Interviewer: Which surface of the bacterial oxidative damage protection protein does this nanobody cover?

The target sequence is: MADVTCTRCSTTREGFERPPFPGAIGARVVTEICKDCWGQWLKQQTMLINHYGLNVMDPQARTFLTRNMDAFLFKGGQADDVDTSKQGTITY

The starting binder is: QLQLVESGGGLVQPGGSLRLSCEASGFTGNIDQMGWYRQAPGKQRELVAFINEYGRPNYADSVKGRFTISRDNAKNTVYLQMNSLRPEDTAIYYCAAAAYIDHYLPVYWGKGTPVTVSS

Backbone model:
Amino acid sequence: MADVTCTRCSTTREGFERPPFPGAIGARVVTEICKDCWGQWLKQQTMLINHYGLNVMDPQARTFLTRNMDAFLFKGGQADDVDTSKQGTITY
Amino acid sequence: QLQLVESGGGLVQPGGSLRLSCEASGFTGNIDQMGWYRQAPGKQRELVAFINEYGRPNYADSVKGRFTISRDNAKNTVYLQMNSLRPEDTAIYYCAAAAYIDHYLPVYWGKGTPVTVSS
Repeated sequence: MADVTCTRCSTTREGFERPPFPGAIGARVVTEICKDCWGQWLKQQTMLINHYGLNVMDPQARTFLTRNMDAFLFKGGQADDVDTSKQGTITY
Repeated sequence: QLQLVESGGGLVQPGGSLRLSCEASGFTGNIDQMGWYRQAPGKQRELVAFINEYGRPNYADSVKGRFTISRDNAKNTVYLQMNSLRPEDTAIYYCAAAAYIDHYLPVYWGKGTPVTVSS
């Protein structure tokens, strides 16, 4: 059991002992993000997939999701990183 | 062990039909998306069709009206009914699936099943 002082919610909560996602983002999640905030990202991910009709097996869709993960977890979901005017328009 | 196994490929004449099947085994719970890709020699792998957890299909333009994707969630199996086959449909057809495992959404691929459309 590993606690983290989560940079997203500012609360000390249960975190991950191993990265839940590969690469640099996963390593950062281990040090900075609690399991509750990661769970909120998973809900947001499902919403994005359904809203944009993403084919998650496509590398471009996975890149889009990774960019949104980074913004959601570490940038407070800043609107200037996300174009909210595009619905069902993501082209592969 | 998580596996995707394709079947139903073969040799068929132009205008003929084939039905591909892909059974996913070792997955716990529902698979979020399943689909079919194909790769002809010397070409990049391309999307043929995918189907989401709600059963909503999506098709590449080149196969619309000829191919039908469907899934059986009780069997974790996806199907591709291929009608009015053309020589340009010749490729290795790969099954793909995305499912939540260990806190993220990995993609799994089958070994492929060859389809040859030739007179």

Designer: It covers a largely helical stretch from target Trp38 to Asn50, the following loop through Met57, and nearby Phe16 and Arg62. Numbering is sequential along each chain. All structures and shifts in binding here are computed, not measured. Each candidate is compared with the template, the best design so far.

Interviewer: Give me a verdict on p.Gly29Asp in CDR1: tighter, looser or the same?

Designer: About the same, by prediction, so it is not kept. Neither glycine nor aspartate makes steady contact with the target.

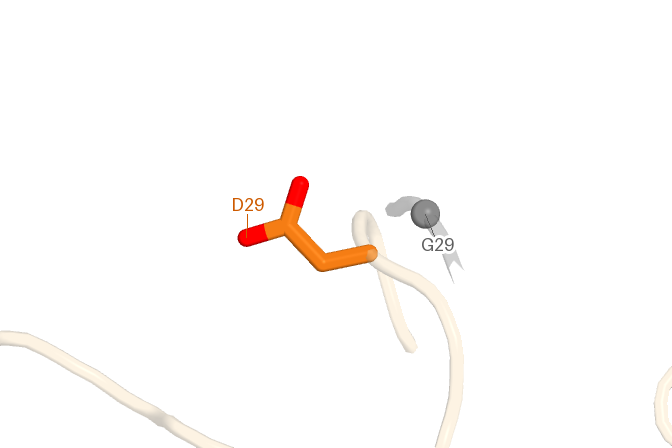
Close-up of p.Gly29Asp, with the old side chain gray and the new orange; target residues, blue elsewhere, are too distant to draw. Dashes in these pictures mark polar contacts in a single prediction; only those that persist from model to model count as bonds in the text.

Interviewer: Tell me if p.Gln33Asn, also in CDR1, compromises binding.

Designer: Yes, predicted binding suffers badly. Glutamine hydrogen-bonds to the backbone of target Leu54 and Val56 and rests against Val56. Asparagine, one carbon shorter, may not reach, though the complex cannot be modelled reliably.

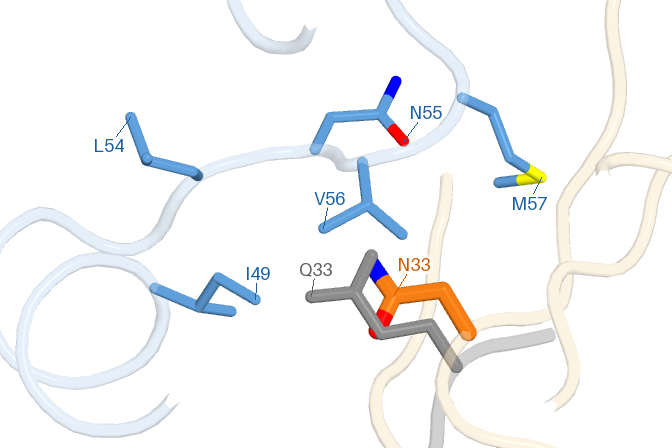
Close-up of p.Gln33Asn with target Leu54, Asn55 and Val56.

Interviewer: Would p.Val107Ser in CDR3 loosen the binder's hold?

Designer: Yes, a far weaker hold is expected. Valine lies against target Met57 and Arg62. Serine may be too small to cover them, but this candidate's placement is uncertain.

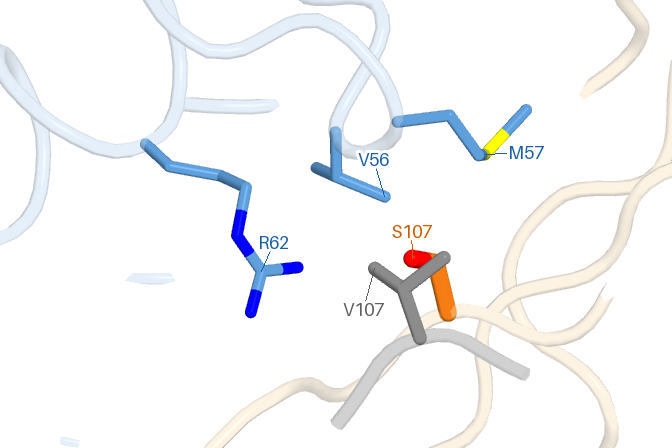
Close-up of p.Val107Ser with target Val56, Met57 and Arg62.

Interviewer: Is p.Val107Ala a help, a hindrance or neither?

Designer: A predicted hindrance, though milder than serine. No dependable arrangement emerges, but alanine is nonpolar, which suggests that losing bulk beside target Met57 is itself costly.

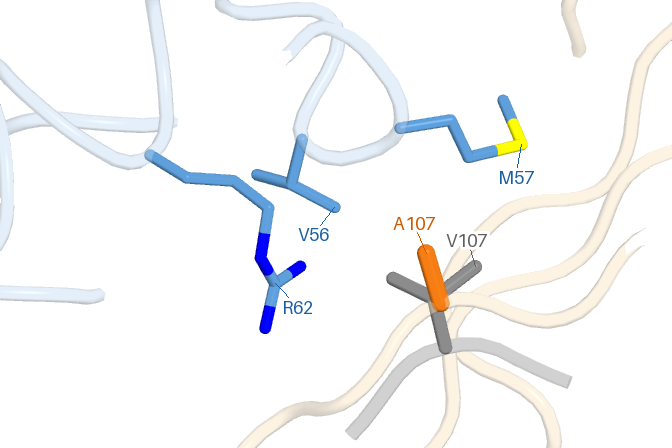
Close-up of p.Val107Ala with target Val56, Met57 and Arg62.

Interviewer: Tighter, looser or the same with p.Gln33Trp?

Designer: Far looser in the prediction, with no trustworthy structure. The bulky ring probably cannot reproduce glutamine's bonds to the target backbone. With asparagine also failing, both length and chemistry seem to matter.

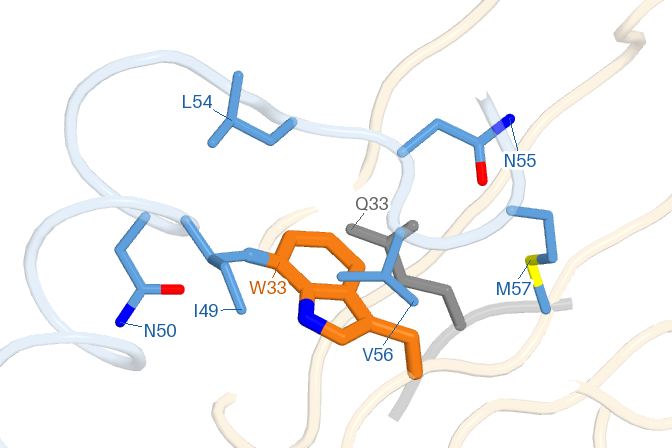
Close-up of p.Gln33Trp with target Ile49, Leu54 and Val56.

Interviewer: Does p.Asp32Leu in CDR1 compromise binding?

Designer: No, it strengthens predicted binding, and this candidate becomes the template. Aspartate has no steady partner, whereas leucine settles against target Thr46 and Ile49, plausibly covering nonpolar surface that suits a charge poorly. Binder Phe50 and Trp109 gain contacts with target Gly53 and Met57, respectively, while binder Leu105 eases off target Val56 and binder Val107 leaves target Arg62.

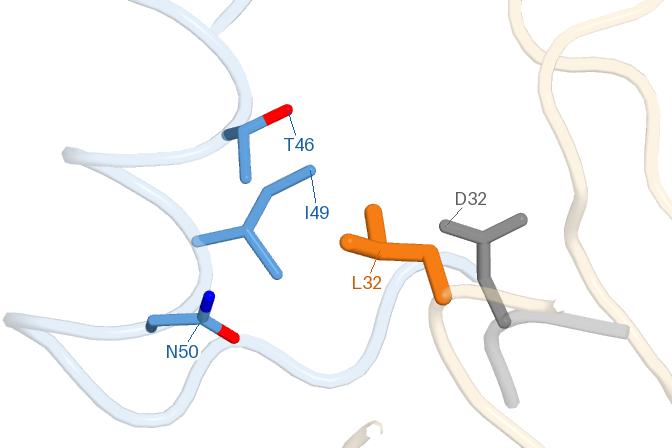
Close-up of p.Asp32Leu with target Thr46, Ile49 and Asn50.

Interviewer: Would p.Tyr54Asn in CDR2, with p.Tyr100Trp and p.His103Phe in CDR3, weaken the hold?

Designer: Yes, greatly, as modelled. Tryptophan still meets target Leu42 but loses tyrosine's hydrogen bonds to Leu42, Gln45 and Thr46. Asparagine gives up a faint touch on target Asn50, and phenylalanine lies against target Trp38 without the former backbone bond. The lost bonds are a plausible cause, but no single change can be blamed.

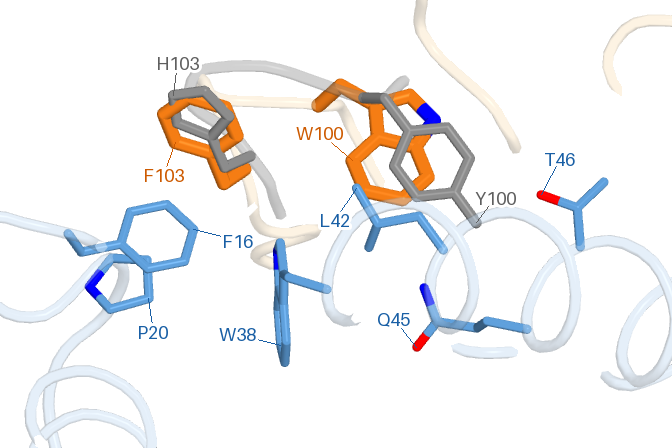
Close-up of p.His103Phe and p.Tyr100Trp with target Phe16, Trp38, Leu42, Gln45 and Thr46.

Interviewer: Could you judge p.His103Tyr: help, hindrance or neither?

Designer: Neither, really, in predicted binding, so the template stands. Tyrosine keeps histidine's contact with target Phe16 and the backbone bond to target Trp38. It adds packing against target Lys35 and Trp38, without evident benefit.

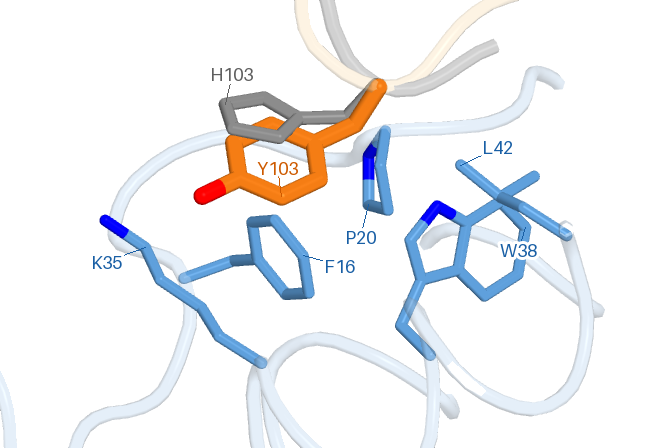
Close-up of p.His103Tyr with target Phe16, Lys35 and Trp38.

Interviewer: What is your verdict on p.Gln33Lys, p.Asn52Tyr and p.Tyr100Val together?

Designer: Much looser, by computation. Each replaces a hydrogen-bonding side chain, including CDR2's Asn52, which pairs with target Asn50. Losing those bonds may explain it, but the new contacts cannot be placed with confidence.

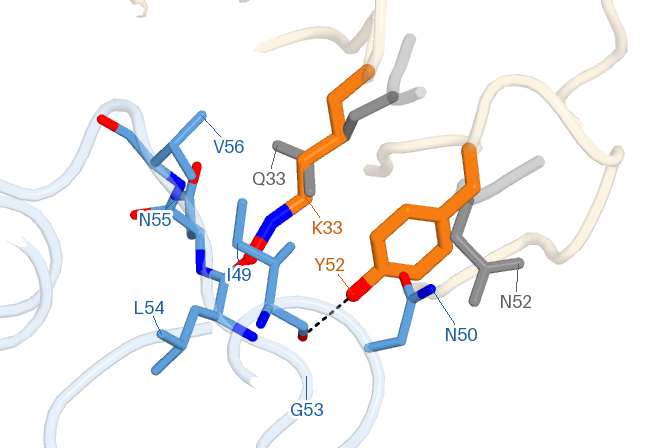
Close-up of p.Gln33Lys and p.Asn52Tyr with target Asn50, Leu54 and Val56.

Interviewer: Tell me if combining p.Asn52Lys, p.His103Tyr and p.Val107Trp compromises binding.

Designer: Yes, severely, the prediction says. Lysine trades the bond to target Asn50 for one to the Leu54 backbone and contact with Ile49, while binder Gln33 switches from that backbone to target Asn55. Tryptophan spans target Met57 and Arg62, and tyrosine adds packing against target Trp38. Since tyrosine alone is neutral, suspicion falls on the other changes or the combination.

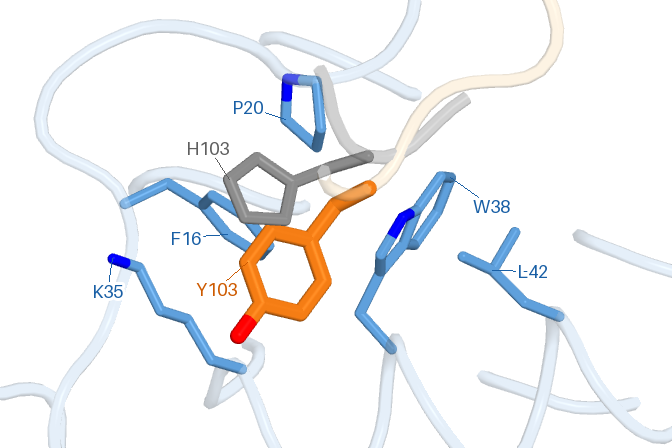
Close-up of p.His103Tyr with target Phe16, Pro20 and Trp38.

Interviewer: Would p.Tyr54Asn, p.Ala99Arg and p.Val107Ser compromise the hold?

Designer: Likely so; the computed hold is weaker. Yet binder position 54 still grazes target Asn50, position 99 in CDR3 still lacks a partner, and serine meets target Met57 as valine does. The contacts do not explain the loss.

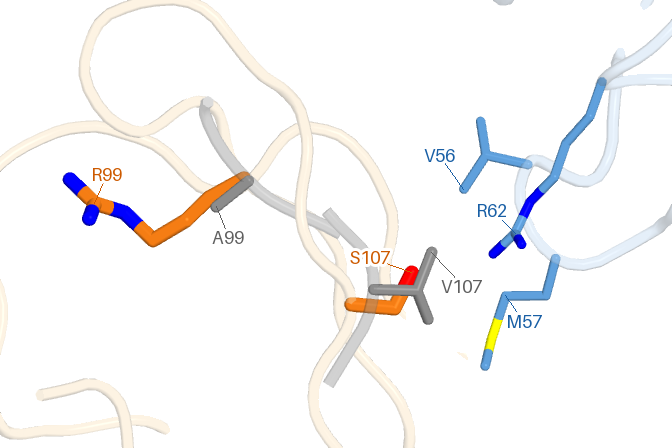
Close-up of p.Val107Ser and p.Ala99Arg with target Val56, Met57 and Arg62.

Interviewer: Do p.Phe50Leu and p.Glu53Arg in CDR2, with p.Leu105Thr in CDR3, help, hinder or do neither?

Designer: They are a large predicted hindrance, leaving no reliable picture of the complex. In the template, phenylalanine covers target Gly53, Leu54 and Asn55, while the glutamate and leucine only brush the target. Losing the flat ring may matter most, but that change is not isolated.

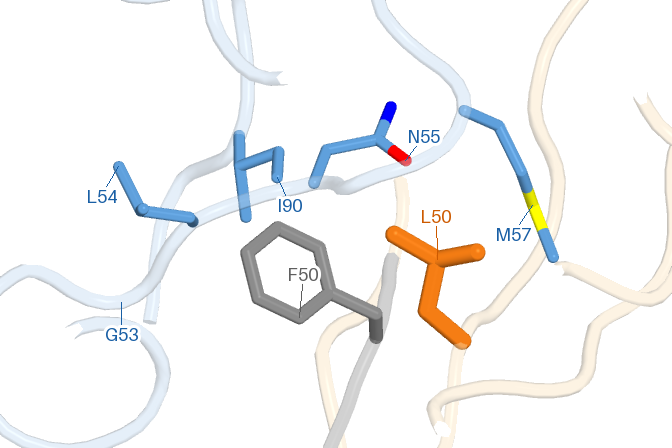
Close-up of p.Phe50Leu with target Gly53, Leu54, Asn55 and Met57.

Interviewer: Is binding tighter, looser or the same with p.Leu105Phe?

Designer: Looser, as predicted. Leucine skims target Gln45, Ile49, Val56 and Arg62; phenylalanine presses against them all, reaches Leu65 and gains a backbone bond to Arg62. However, binder Leu32 loses target Ile49, binder Phe50 loses target Gly53, and binder Tyr100 loses its bond to target Leu42. The ring may push its neighbours out of place.

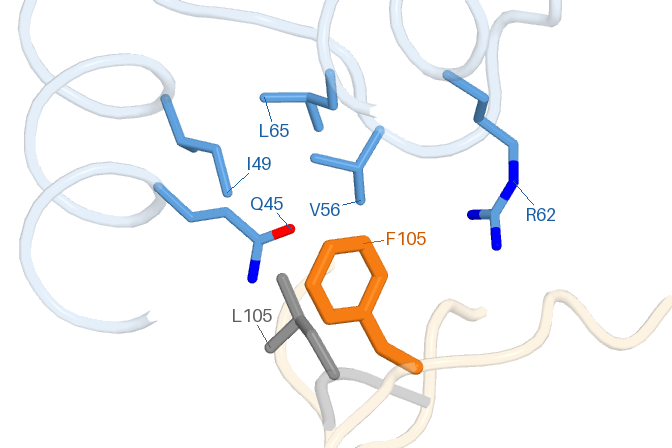
Close-up of p.Leu105Phe with target Gln45, Ile49, Val56, Arg62 and Leu65.

Interviewer: Tell me whether p.Val107Tyr compromises binding.

Designer: No, predicted binding is about unchanged, and valine stays. Both side chains rest against target Met57, so there seems to be room for a ring but no reward.

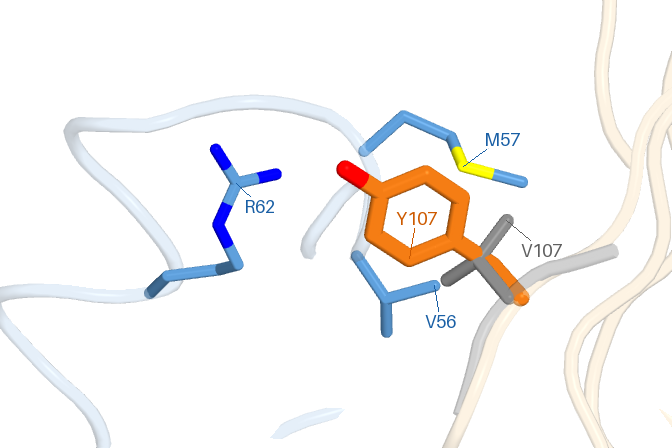
Close-up of p.Val107Tyr with target Val56, Met57 and Arg62.

Interviewer: Would p.Ala99Arg, p.Pro106Asp and p.Val107Ile, all in CDR3, weaken the hold?

Designer: Unlikely; the modelled hold is much the same, and the template stays. Neither new charge finds a steady target partner, like the residues replaced. Isoleucine preserves the contact with target Met57, and binder Leu105 closes on target Val56.

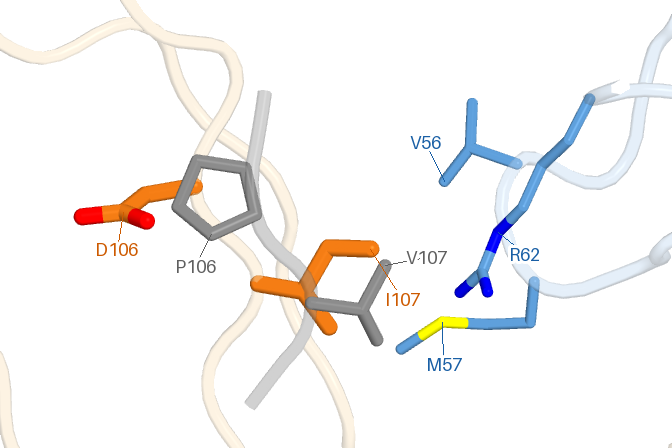
Close-up of p.Val107Ile and p.Pro106Asp with target Val56, Met57 and Arg62.

Interviewer: Are p.Ala96Ser, p.His103Tyr and p.Val107Thr, all in CDR3, a help, a hindrance or neither?

Designer: A predicted help, and all three enter the template. Serine newly grazes target Met57, and threonine, shaped like valine, keeps its contact there. Tyrosine adds packing against target Lys35 and Trp38, and binder Tyr104 reaches target Pro20. Tyrosine alone is neutral, so the gain seems to need at least one of its companions.

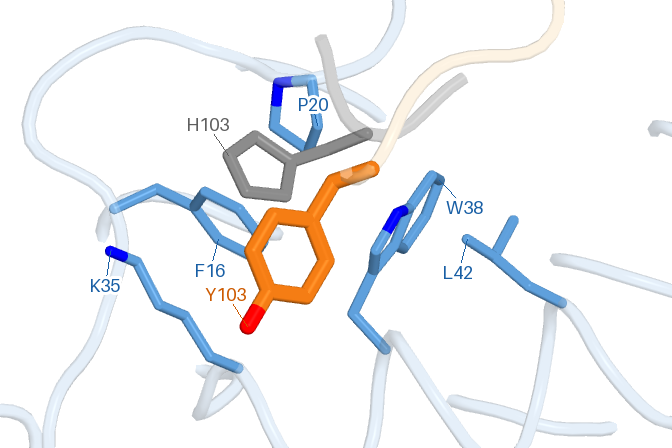
Close-up of p.His103Tyr with target Phe16, Pro20, Lys35 and Trp38.

Interviewer: Give me a verdict on p.Leu105Phe in this template: tighter, looser or the same?

Designer: Far looser, by prediction. The ring again turns light touches on target Gln45, Ile49 and Val56 into close packing. But binder Tyr100 loses hydrogen bonds to target Leu42 and Gln45, and binder Tyr103 loses its backbone bond to target Trp38. Bulk here apparently disturbs the rest of CDR3.

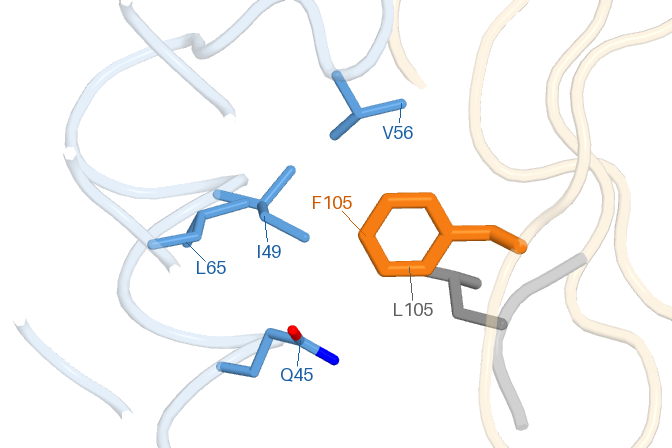
Close-up of p.Leu105Phe with target Gln45, Ile49, Val56 and Leu65.

Interviewer: Which design comes out best overall?

Designer: The one carrying p.Asp32Leu, p.Ala96Ser, p.His103Tyr and p.Val107Thr. It is predicted to bind far better than the start, with moderate confidence in the modelled interface.

Its sequence is: QLQLVESGGGLVQPGGSLRLSCEASGFTGNILQMGWYRQAPGKQRELVAFINEYGRPNYADSVKGRFTISRDNAKNTVYLQMNSLRPEDTAIYYCSAAAYIDYYLPTYWGKGTPVTVSS

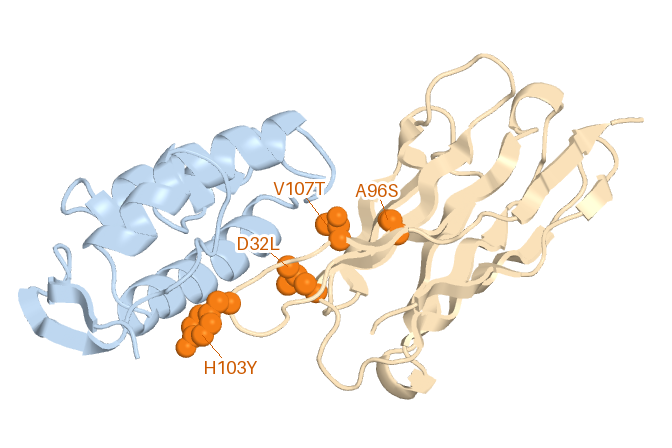
The whole final complex, with the target pale blue, the binder pale orange and side chains that differ from the start as orange spheres.

Interviewer: What does this target want from a binder?

Designer: The predictions favor well-placed hydrogen bonds with nonpolar packing around them. At the target loop, that means binder Gln33 bonding to the backbone, an aromatic Phe50 lying across it, and framework Tyr37 bonding to target Asn55, though that tyrosine is never varied. Along the helix, they favor binder Tyr100 bonding to target Leu42, Gln45 and Thr46, and a hydrophobic Leu32 against target Ile49.

Binder position 103 suits histidine or tyrosine beside target Phe16 and Trp38. Against target Met57, binder position 107 accepts valine or tyrosine and, alongside other changes, isoleucine or threonine. The predictions argue against shrinking that residue, replacing Gln33 or putting phenylalanine at 105, where extra contact comes with the loss of existing hydrogen bonds.